User: The target is the bacterial flagellar protein FliJ: MAIANYQEKLLFYTQQKSQISMKLSDIQMKQLSASKSTATKQQEYNAKLSALYYDEDYGYGTDEYSEMLLQLQNEHEFEMANLNSWESQLDIEKENLENQLNEIQSYETTWQKILQANIKNDFSYGGVGGGK

The starting binder is: SKKLKKKPEKLKALIELLKQKLKENRKINKKFKKKHAKLQKAVEEVLSSSSSSSSEIEKLEKEIEAQHAKDQKEIAKIIRENNKAIKEELKKLQ

Folding the sequences together gives this model.
Amino acid sequence: MAIANYQEKLLFYTQQKSQISMKLSDIQMKQLSASKSTATKQQEYNAKLSALYYDEDYGYGTDEYSEMLLQLQNEHEFEMANLNSWESQLDIEKENLENQLNEIQSYETTWQKILQANIKNDFSYGGVGGGK
Amino acid sequence: SKKLKKKPEKLKALIELLKQKLKENRKINKKFKKKHAKLQKAVEEVLSSSSSSSSEIEKLEKEIEAQHAKDQKEIAKIIRENNKAIKEELKKLQ
């Protein structure tokens, strides 16, 4: 295979790596957004707990308090489970992209070694090539 | 608020599926890393030998291309199967 063909293969792998790196950056931005949403929902939950505790009609000491508290806890648990699901889906997409990137890098390394060997051999053809 | 009490057991099942798929993907990635290391060693042995013919090098190049195509098909199949399983589990939440 001619040296130009090896260089074409390596350029192709470089272009694929760049595309995957862009997708990984998008995932990292979404992961940051998920972390911010988790923090925001925790803050909102804490505020709702405090507002309920001091509520004039349903606050601590009323007959309705424990039922209202259970509703807030169930709503929060559901919201956290949704965020956990979203974070897990992002982790899988990231792992899929990392697997593809690793695959491309592994074969790029292999072709780089073949290219280097062919450059060395071509340089040797016009001289004393029997010296290893 | 009643709509917020959607089946938390189904959400837990989805999260466990996603964790399982992530663990499987990591195992597959390790398998590919080992396979490629063996290929790189075989390539280095052929390239370092002064007795290697252009026919032997061409055979090695065809093997590398075939293995890469096979690996790409396997990775695509795993992604497709994972996406199908996740999509089916998501339908249960509706």

Advisor: Every structure and binding outcome here is predicted by a model, not measured.

User: The first trial is L18P+R26A+L47A, in the binder's first helix. Leu18 rests against the target's Ser85, Ser88, Gln89 and Ile92, Arg26 pairs with its Glu95, and Leu47 meets its Ile114 and Ala117. Does this improve binding, or is it a liability?

Advisor: It's a predicted liability, with no reliable binding pose. Proline can disrupt a helix and both alanines give up reach, but their effects can't be separated.

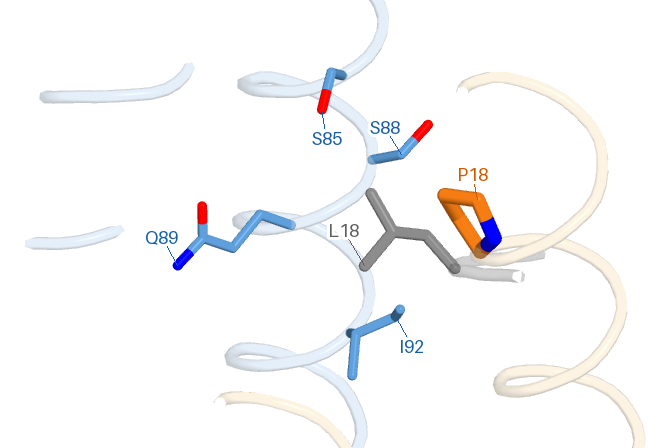
L18P beside the target's Ser85, Ser88, Gln89 and Ile92, with the old side chain gray, the new orange and target residues blue. Each close-up shows one of several predicted models, with close polar atoms joined by dashes; some don't hold up in repeat predictions, and the text doesn't count them.

User: In that helix, His36 hydrogen-bonds to the target's Ser106 backbone and Thr110, and touches its Tyr107. Is binding diminished in the H36A variant?

Advisor: Yes, predicted binding is diminished, and the placement becomes uncertain. Alanine may be too small to maintain contact around Ser106.

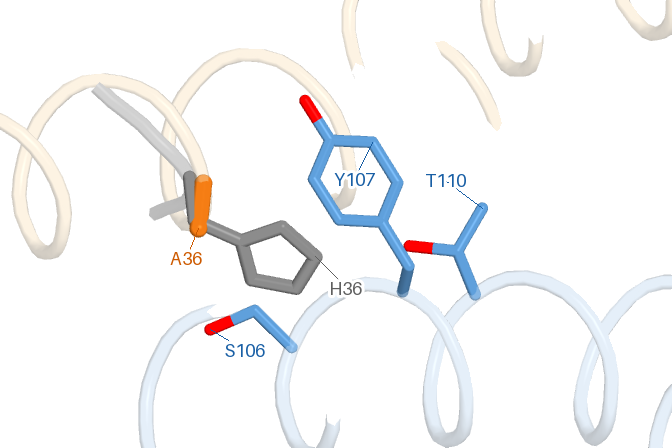
H36A with the target's Ser106, Tyr107 and Thr110.

User: Leu39 leans on the target's Tyr107. In the second helix, His68 touches that ring and hydrogen-bonds to the target's Tyr13, while Ile86 grazes its Ile92. Is binding gained or reduced with L39F+H68L+I86L?

Advisor: Reduced, the model predicts, without a dependable pose. Losing the ring at 68 or adding bulk at 39 could be responsible.

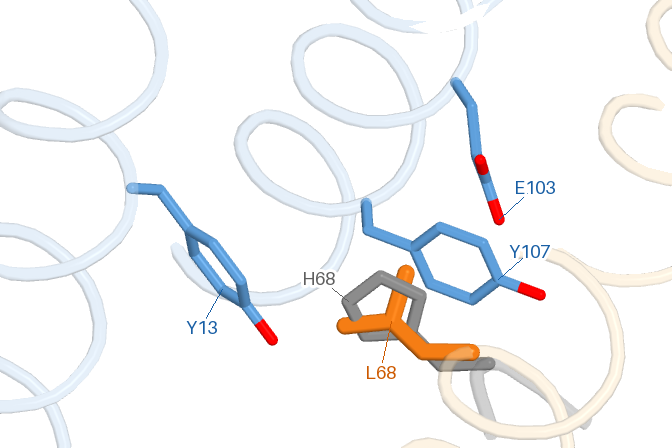
H68L with the target's Tyr13, Glu103 and Tyr107.

User: Leu14 skims the target's Ser85 and Gln89. Asp71 hydrogen-bonds to the target's Tyr107, near its similarly charged Glu103. Describe how L14F+D71L binds compared with the incumbent.

Advisor: It is expected to bind more weakly, with no settled position. Leucine removes the repulsion but also the hydrogen bond, possibly a poor trade, though Phe14 could also be at fault.

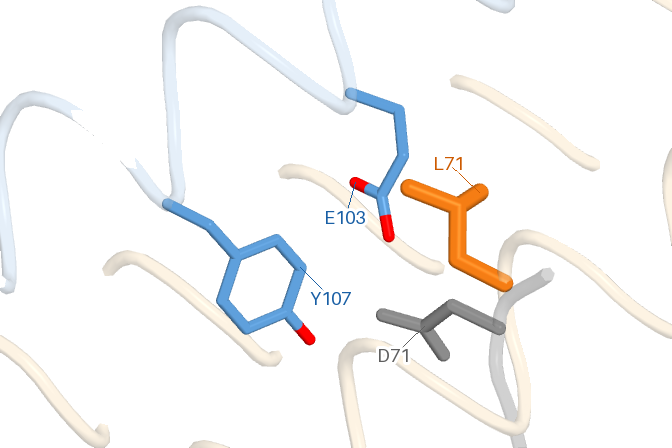
D71L laid onto the incumbent's pose, with the target's Glu103 and Tyr107.

User: Does L39V alone, shortening the side chain against the target's Tyr107, improve binding, or is it a liability?

Advisor: Neither; it's predicted to be neutral, so the incumbent stays. Val39 has no consistent target contact, suggesting that leucine's contributes little.

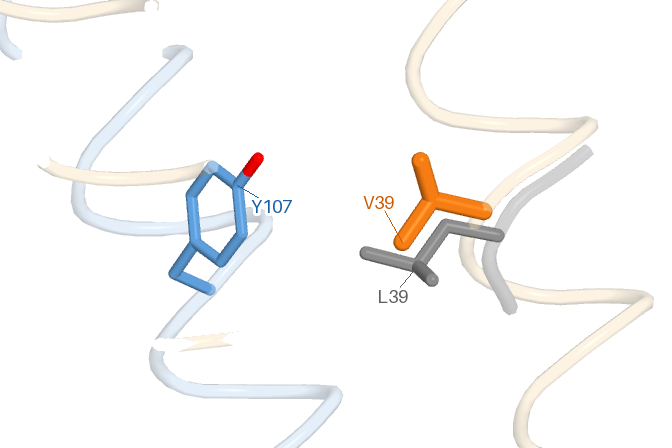
L39V with the target's Tyr107.

User: Asn25 hydrogen-bonds to the target's Asn96, Arg26 forms a salt bridge with its Glu95, and Ser50, in a loop, has no regular partner. Is binding diminished with N25I+R26Y+S50F?

Advisor: Yes, diminished in the prediction, which finds no trustworthy pose. Dropping two matched polar pairings is a plausible cause.

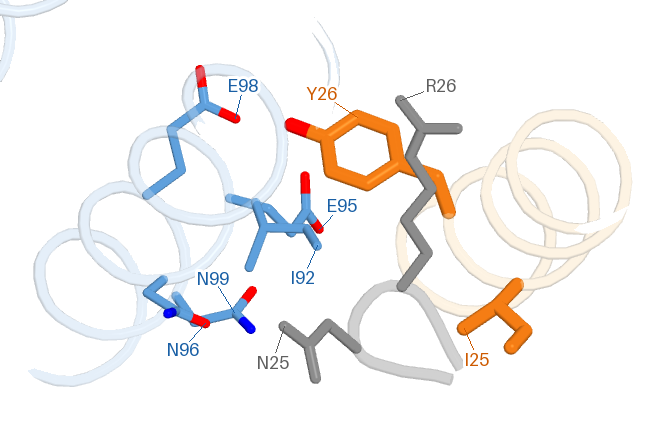
N25I+R26Y laid onto the incumbent's pose, with the target's Ile92, Glu95, Asn96, Glu98 and Asn99.

User: L18M+N25K+L39I alters the contacts with the target's Ser85-to-Ile92 patch, Asn96 and Tyr107, respectively. Is binding gained or reduced?

Advisor: Predicted binding is reduced, and the pose is unresolved. Lysine may be too long to reproduce asparagine's hydrogen bond, but no swap is isolated.

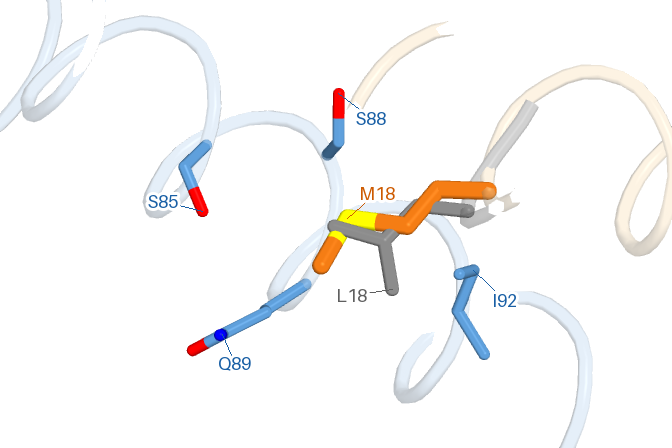
L18M with the target's Ser85, Ser88, Gln89 and Ile92.

User: Leu18 covers that same patch, Val43 meets the target's Thr110 and Ile114, and Ile64, in the second helix, meets its Tyr107, Thr110 and Trp111. How does L18S+V43I+I64V compare with the incumbent?

Advisor: It is modelled to bind more weakly, without a convincing pose. The shorter side chains at 18 and 64 may leave gaps.

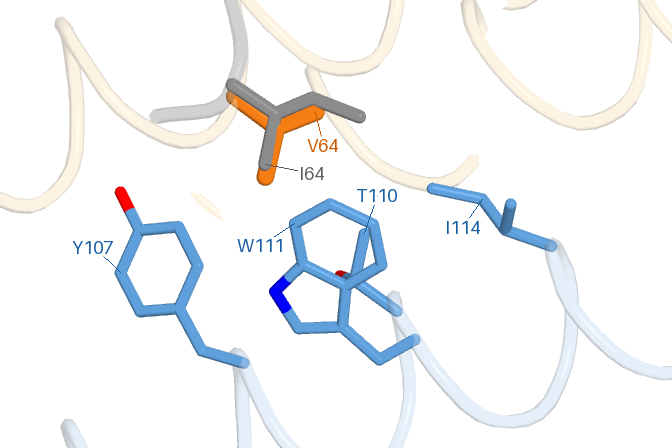
I64V with the target's Tyr107, Thr110, Trp111 and Ile114.

User: Ile15, in the first helix, sits against the target's Ala81, Asn84 and Ser85. Does I15V improve binding, or is it a liability?

Advisor: It improves predicted binding and becomes the incumbent. Val15 keeps Asn84 and Ser85, and the binder's Lys12 gains a salt bridge to the target's Glu77. A smaller side chain may let the helix settle more favorably.

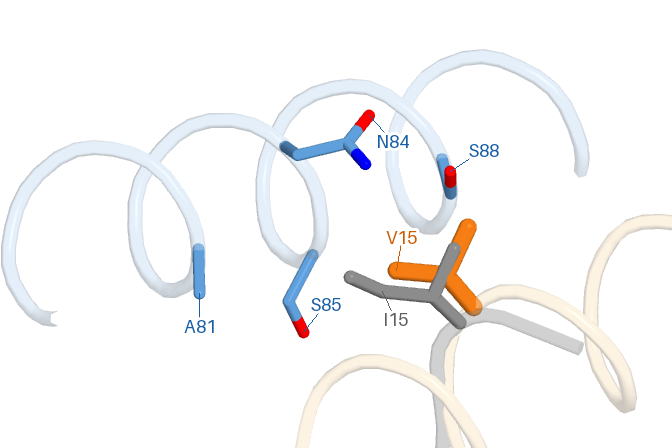
I15V with the target's Ala81, Asn84, Ser85 and Ser88.

User: Ile75, in the second helix, touches the target's Glu103. Is binding diminished with I75F?

Advisor: Yes, computed binding is diminished, with no secure placement. The rigid ring may be too bulky here.

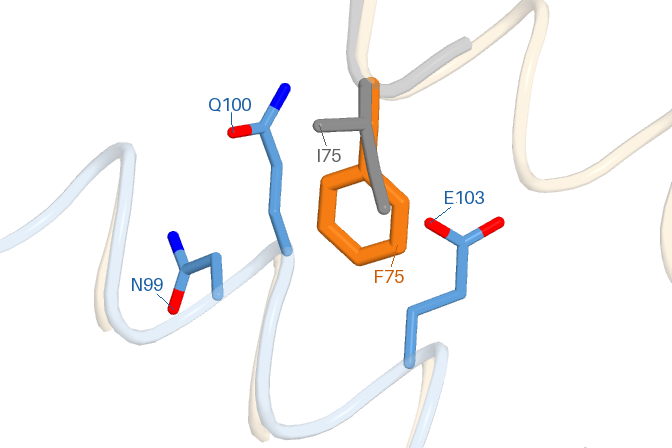
I75F with the target's Asn99, Gln100 and Glu103.

User: Gln40 hydrogen-bonds to the target's Ser106 backbone. His68 now bonds to the target's Tyr13 and Glu103 and touches its Tyr107. Is binding gained or reduced with Q40D+H68F?

Advisor: Gained, by prediction, and both swaps carry forward. Asp40 hydrogen-bonds to the target's Thr110, while Phe68 nestles against its Phe12, Tyr13 and Tyr107. That aromatic cluster plausibly suits phenylalanine, though either swap could drive the gain.

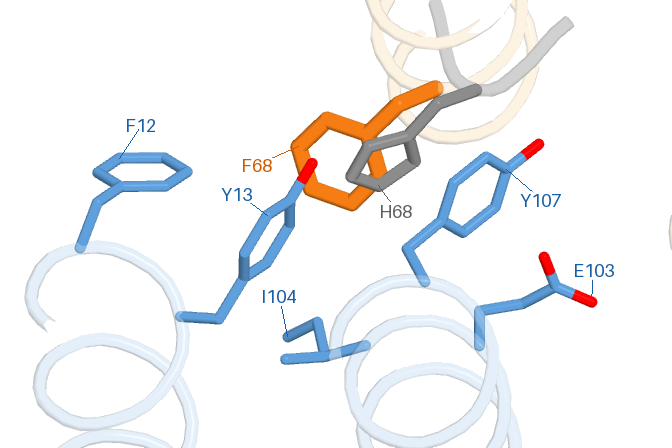
H68F with the target's Phe12, Tyr13, Glu103, Ile104 and Tyr107.

User: Ile64 now contacts the target's Tyr107 and Trp111. Describe how I64H binds compared with the incumbent.

Advisor: It is predicted to bind more tightly and takes over. His64 keeps both contacts, adds the target's Thr110 and Ile114, and hydrogen-bonds to Tyr107's backbone. The binder's Asp40 also gains a salt bridge with the target's Lys113. Histidine likely helps by combining a flat packing surface with a polar nitrogen.

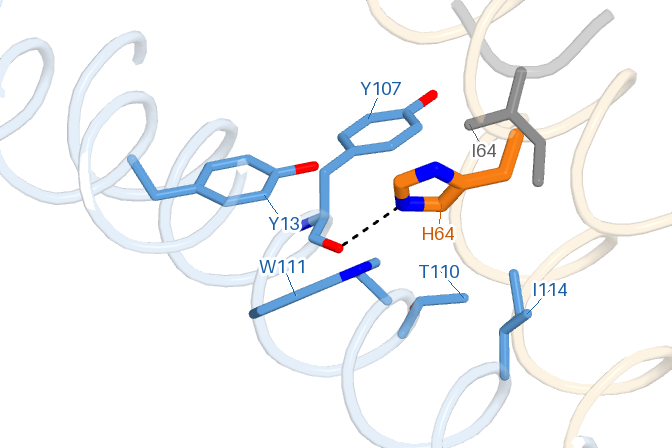
I64H with the target's Tyr13, Tyr107, Thr110, Trp111 and Ile114.

User: Further along the second helix, Ile79 rests on the target's Asn96. Does I79R improve binding, or is it a liability?

Advisor: Neither; the prediction is neutral, and Ile79 stays. Arg79 pairs with the target's Glu93 but approaches its positive Lys23, so attraction and repulsion may cancel.

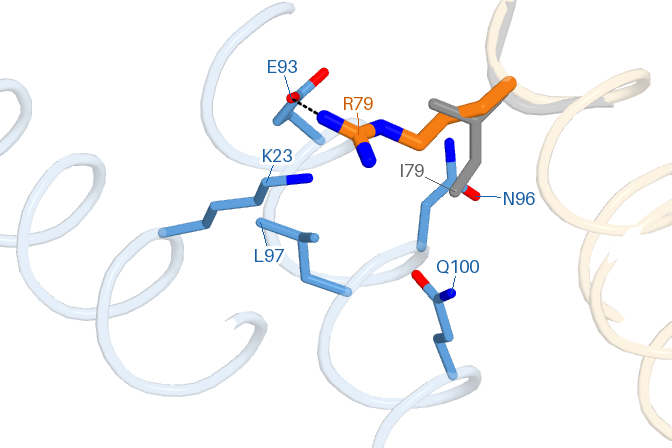
I79R with the target's Lys23, Glu93, Asn96, Leu97 and Gln100.

User: His36 hydrogen-bonds to the target's Ser106 backbone and Thr110, Glu44 pairs with its Lys113, and Gln72 bonds to its Gln100. Is binding diminished with H36D+E44D+Q72M?

Advisor: No, it is predicted to be undiminished but no better, so none is kept. Asp36 loses those bonds and nears the target's negative Glu103, yet still touches Ser106. Asp44 preserves the salt bridge, and Met72 lies against the target's Gln100 and Ile104, perhaps offsetting the losses.

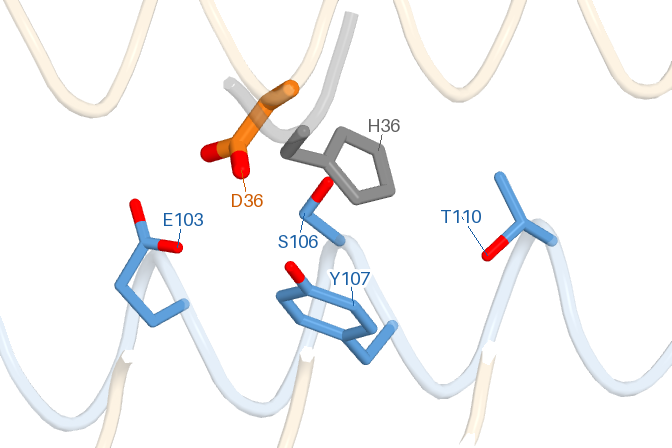
H36D with the target's Glu103, Ser106, Tyr107 and Thr110.

User: Ile75 currently touches the target's Gln100. Is binding gained or reduced with I75V?

Advisor: Reduced, according to the model. Val75 still reaches Gln100, but the binder's Gln72 loses its hydrogen bond there. Since phenylalanine also fares worse, this position seems sensitive to size in both directions.

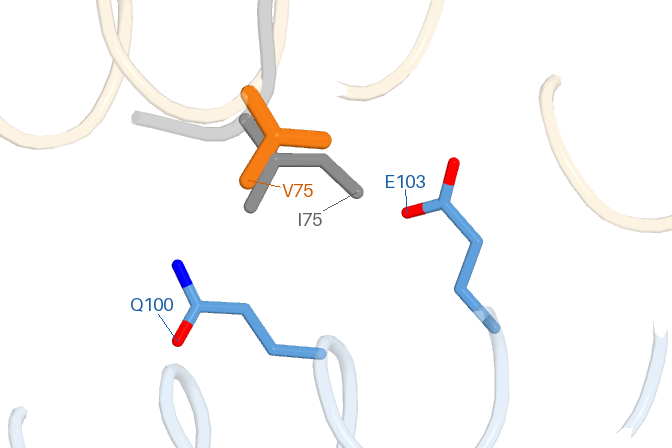
I75V with the target's Gln100 and Glu103.

User: Lys5 and Lys6, early in the first helix, lack lasting contacts, and Leu18 meets the target's Ser88, Gln89 and Ile92. How does K5L+K6A+L18Q compare with the incumbent?

Advisor: It is expected to bind about as well, and isn't kept. Leu5 and Ala6 merely brush the target's Phe78. Gln18 hydrogen-bonds to Ser88 and still touches Ile92, possibly replacing lost packing with a polar contact.

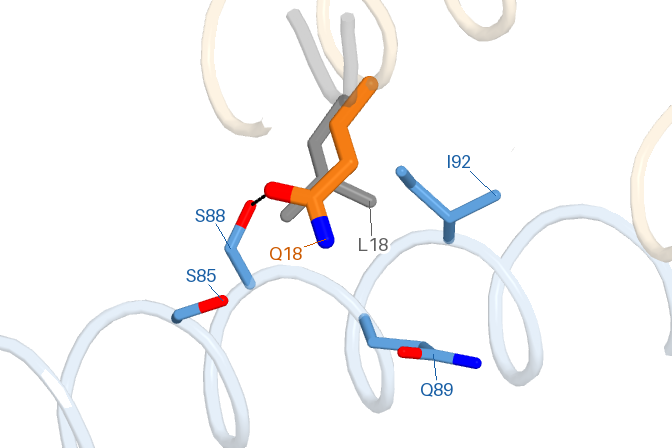
L18Q with the target's Ser85, Ser88, Gln89 and Ile92.

User: Pro8, in the first helix, has no stable contact. Leu18 meets the target's Ser88, Gln89 and Ile92, and His36 bonds to its Ser106 and Thr110. Does P8V+L18Q+H36D improve binding, or is it a liability?

Advisor: It improves predicted binding and becomes the incumbent. Val8 lies against the target's Glu77 and Phe78, and the binder's Leu4 gains contacts with the target's Glu75 and Phe78. Gln18 hydrogen-bonds to the target's Gln89 and Ser85 backbone, while Asp36 touches Ser106, again near Glu103. Replacing proline may steady the helix, but the trio shares the credit.

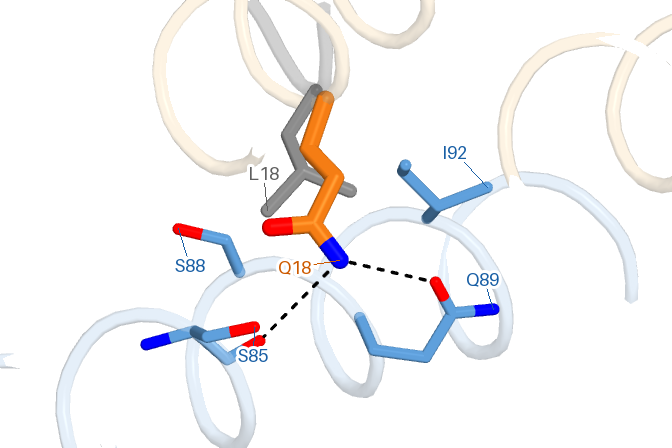
L18Q among the target's Ser85, Ser88, Gln89 and Ile92.

User: Which design is best overall?

Advisor: The one carrying P8V+I15V+L18Q+H36D+Q40D+I64H+H68F, with a confidently modelled interface and far better predicted binding than the start: SKKLKKKVEKLKALVELQKQKLKENRKINKKFKKKDAKLDKAVEEVLSSSSSSSSEIEKLEKEHEAQFAKDQKEIAKIIRENNKAIKEELKKLQ

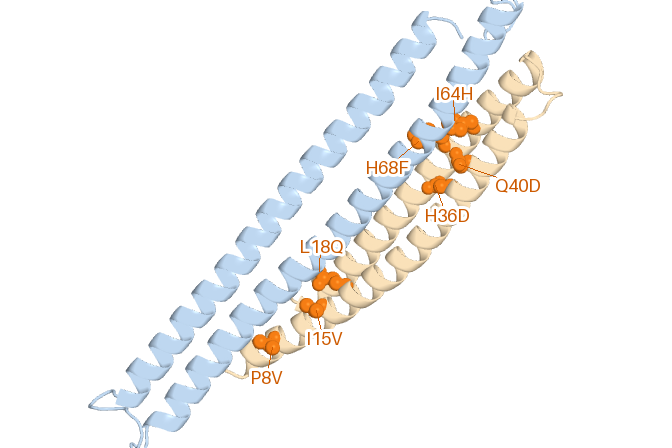
The whole final complex, with the target pale blue, the binder pale orange and changed side chains as orange spheres.

User: What does this target want from a binder?

Advisor: The predictions favor rings at binder positions 64 and 68: histidine packing and hydrogen-bonding around the target's Tyr107, Thr110 and Trp111, and phenylalanine near its Phe12 and Tyr107. Along the first helix, they favor nonpolar residues at 4, 8 and 11 around the target's Phe78, a compact valine at 15, and leucine or glutamine at 18 against its Ile92.

The best model also keeps polar partners matched: binder Lys12 with target Glu77, Asn25 with Asn96, Arg26 with Glu95, Asp71 with Tyr107, and acids at 40 and 44 with Lys113.

Avoid alanine at 36, and phenylalanine or valine in place of Ile75. Proline or serine at 18 and the loss of polar pairings at 25, 26 or 71 also look risky, though that evidence comes only from combined swaps.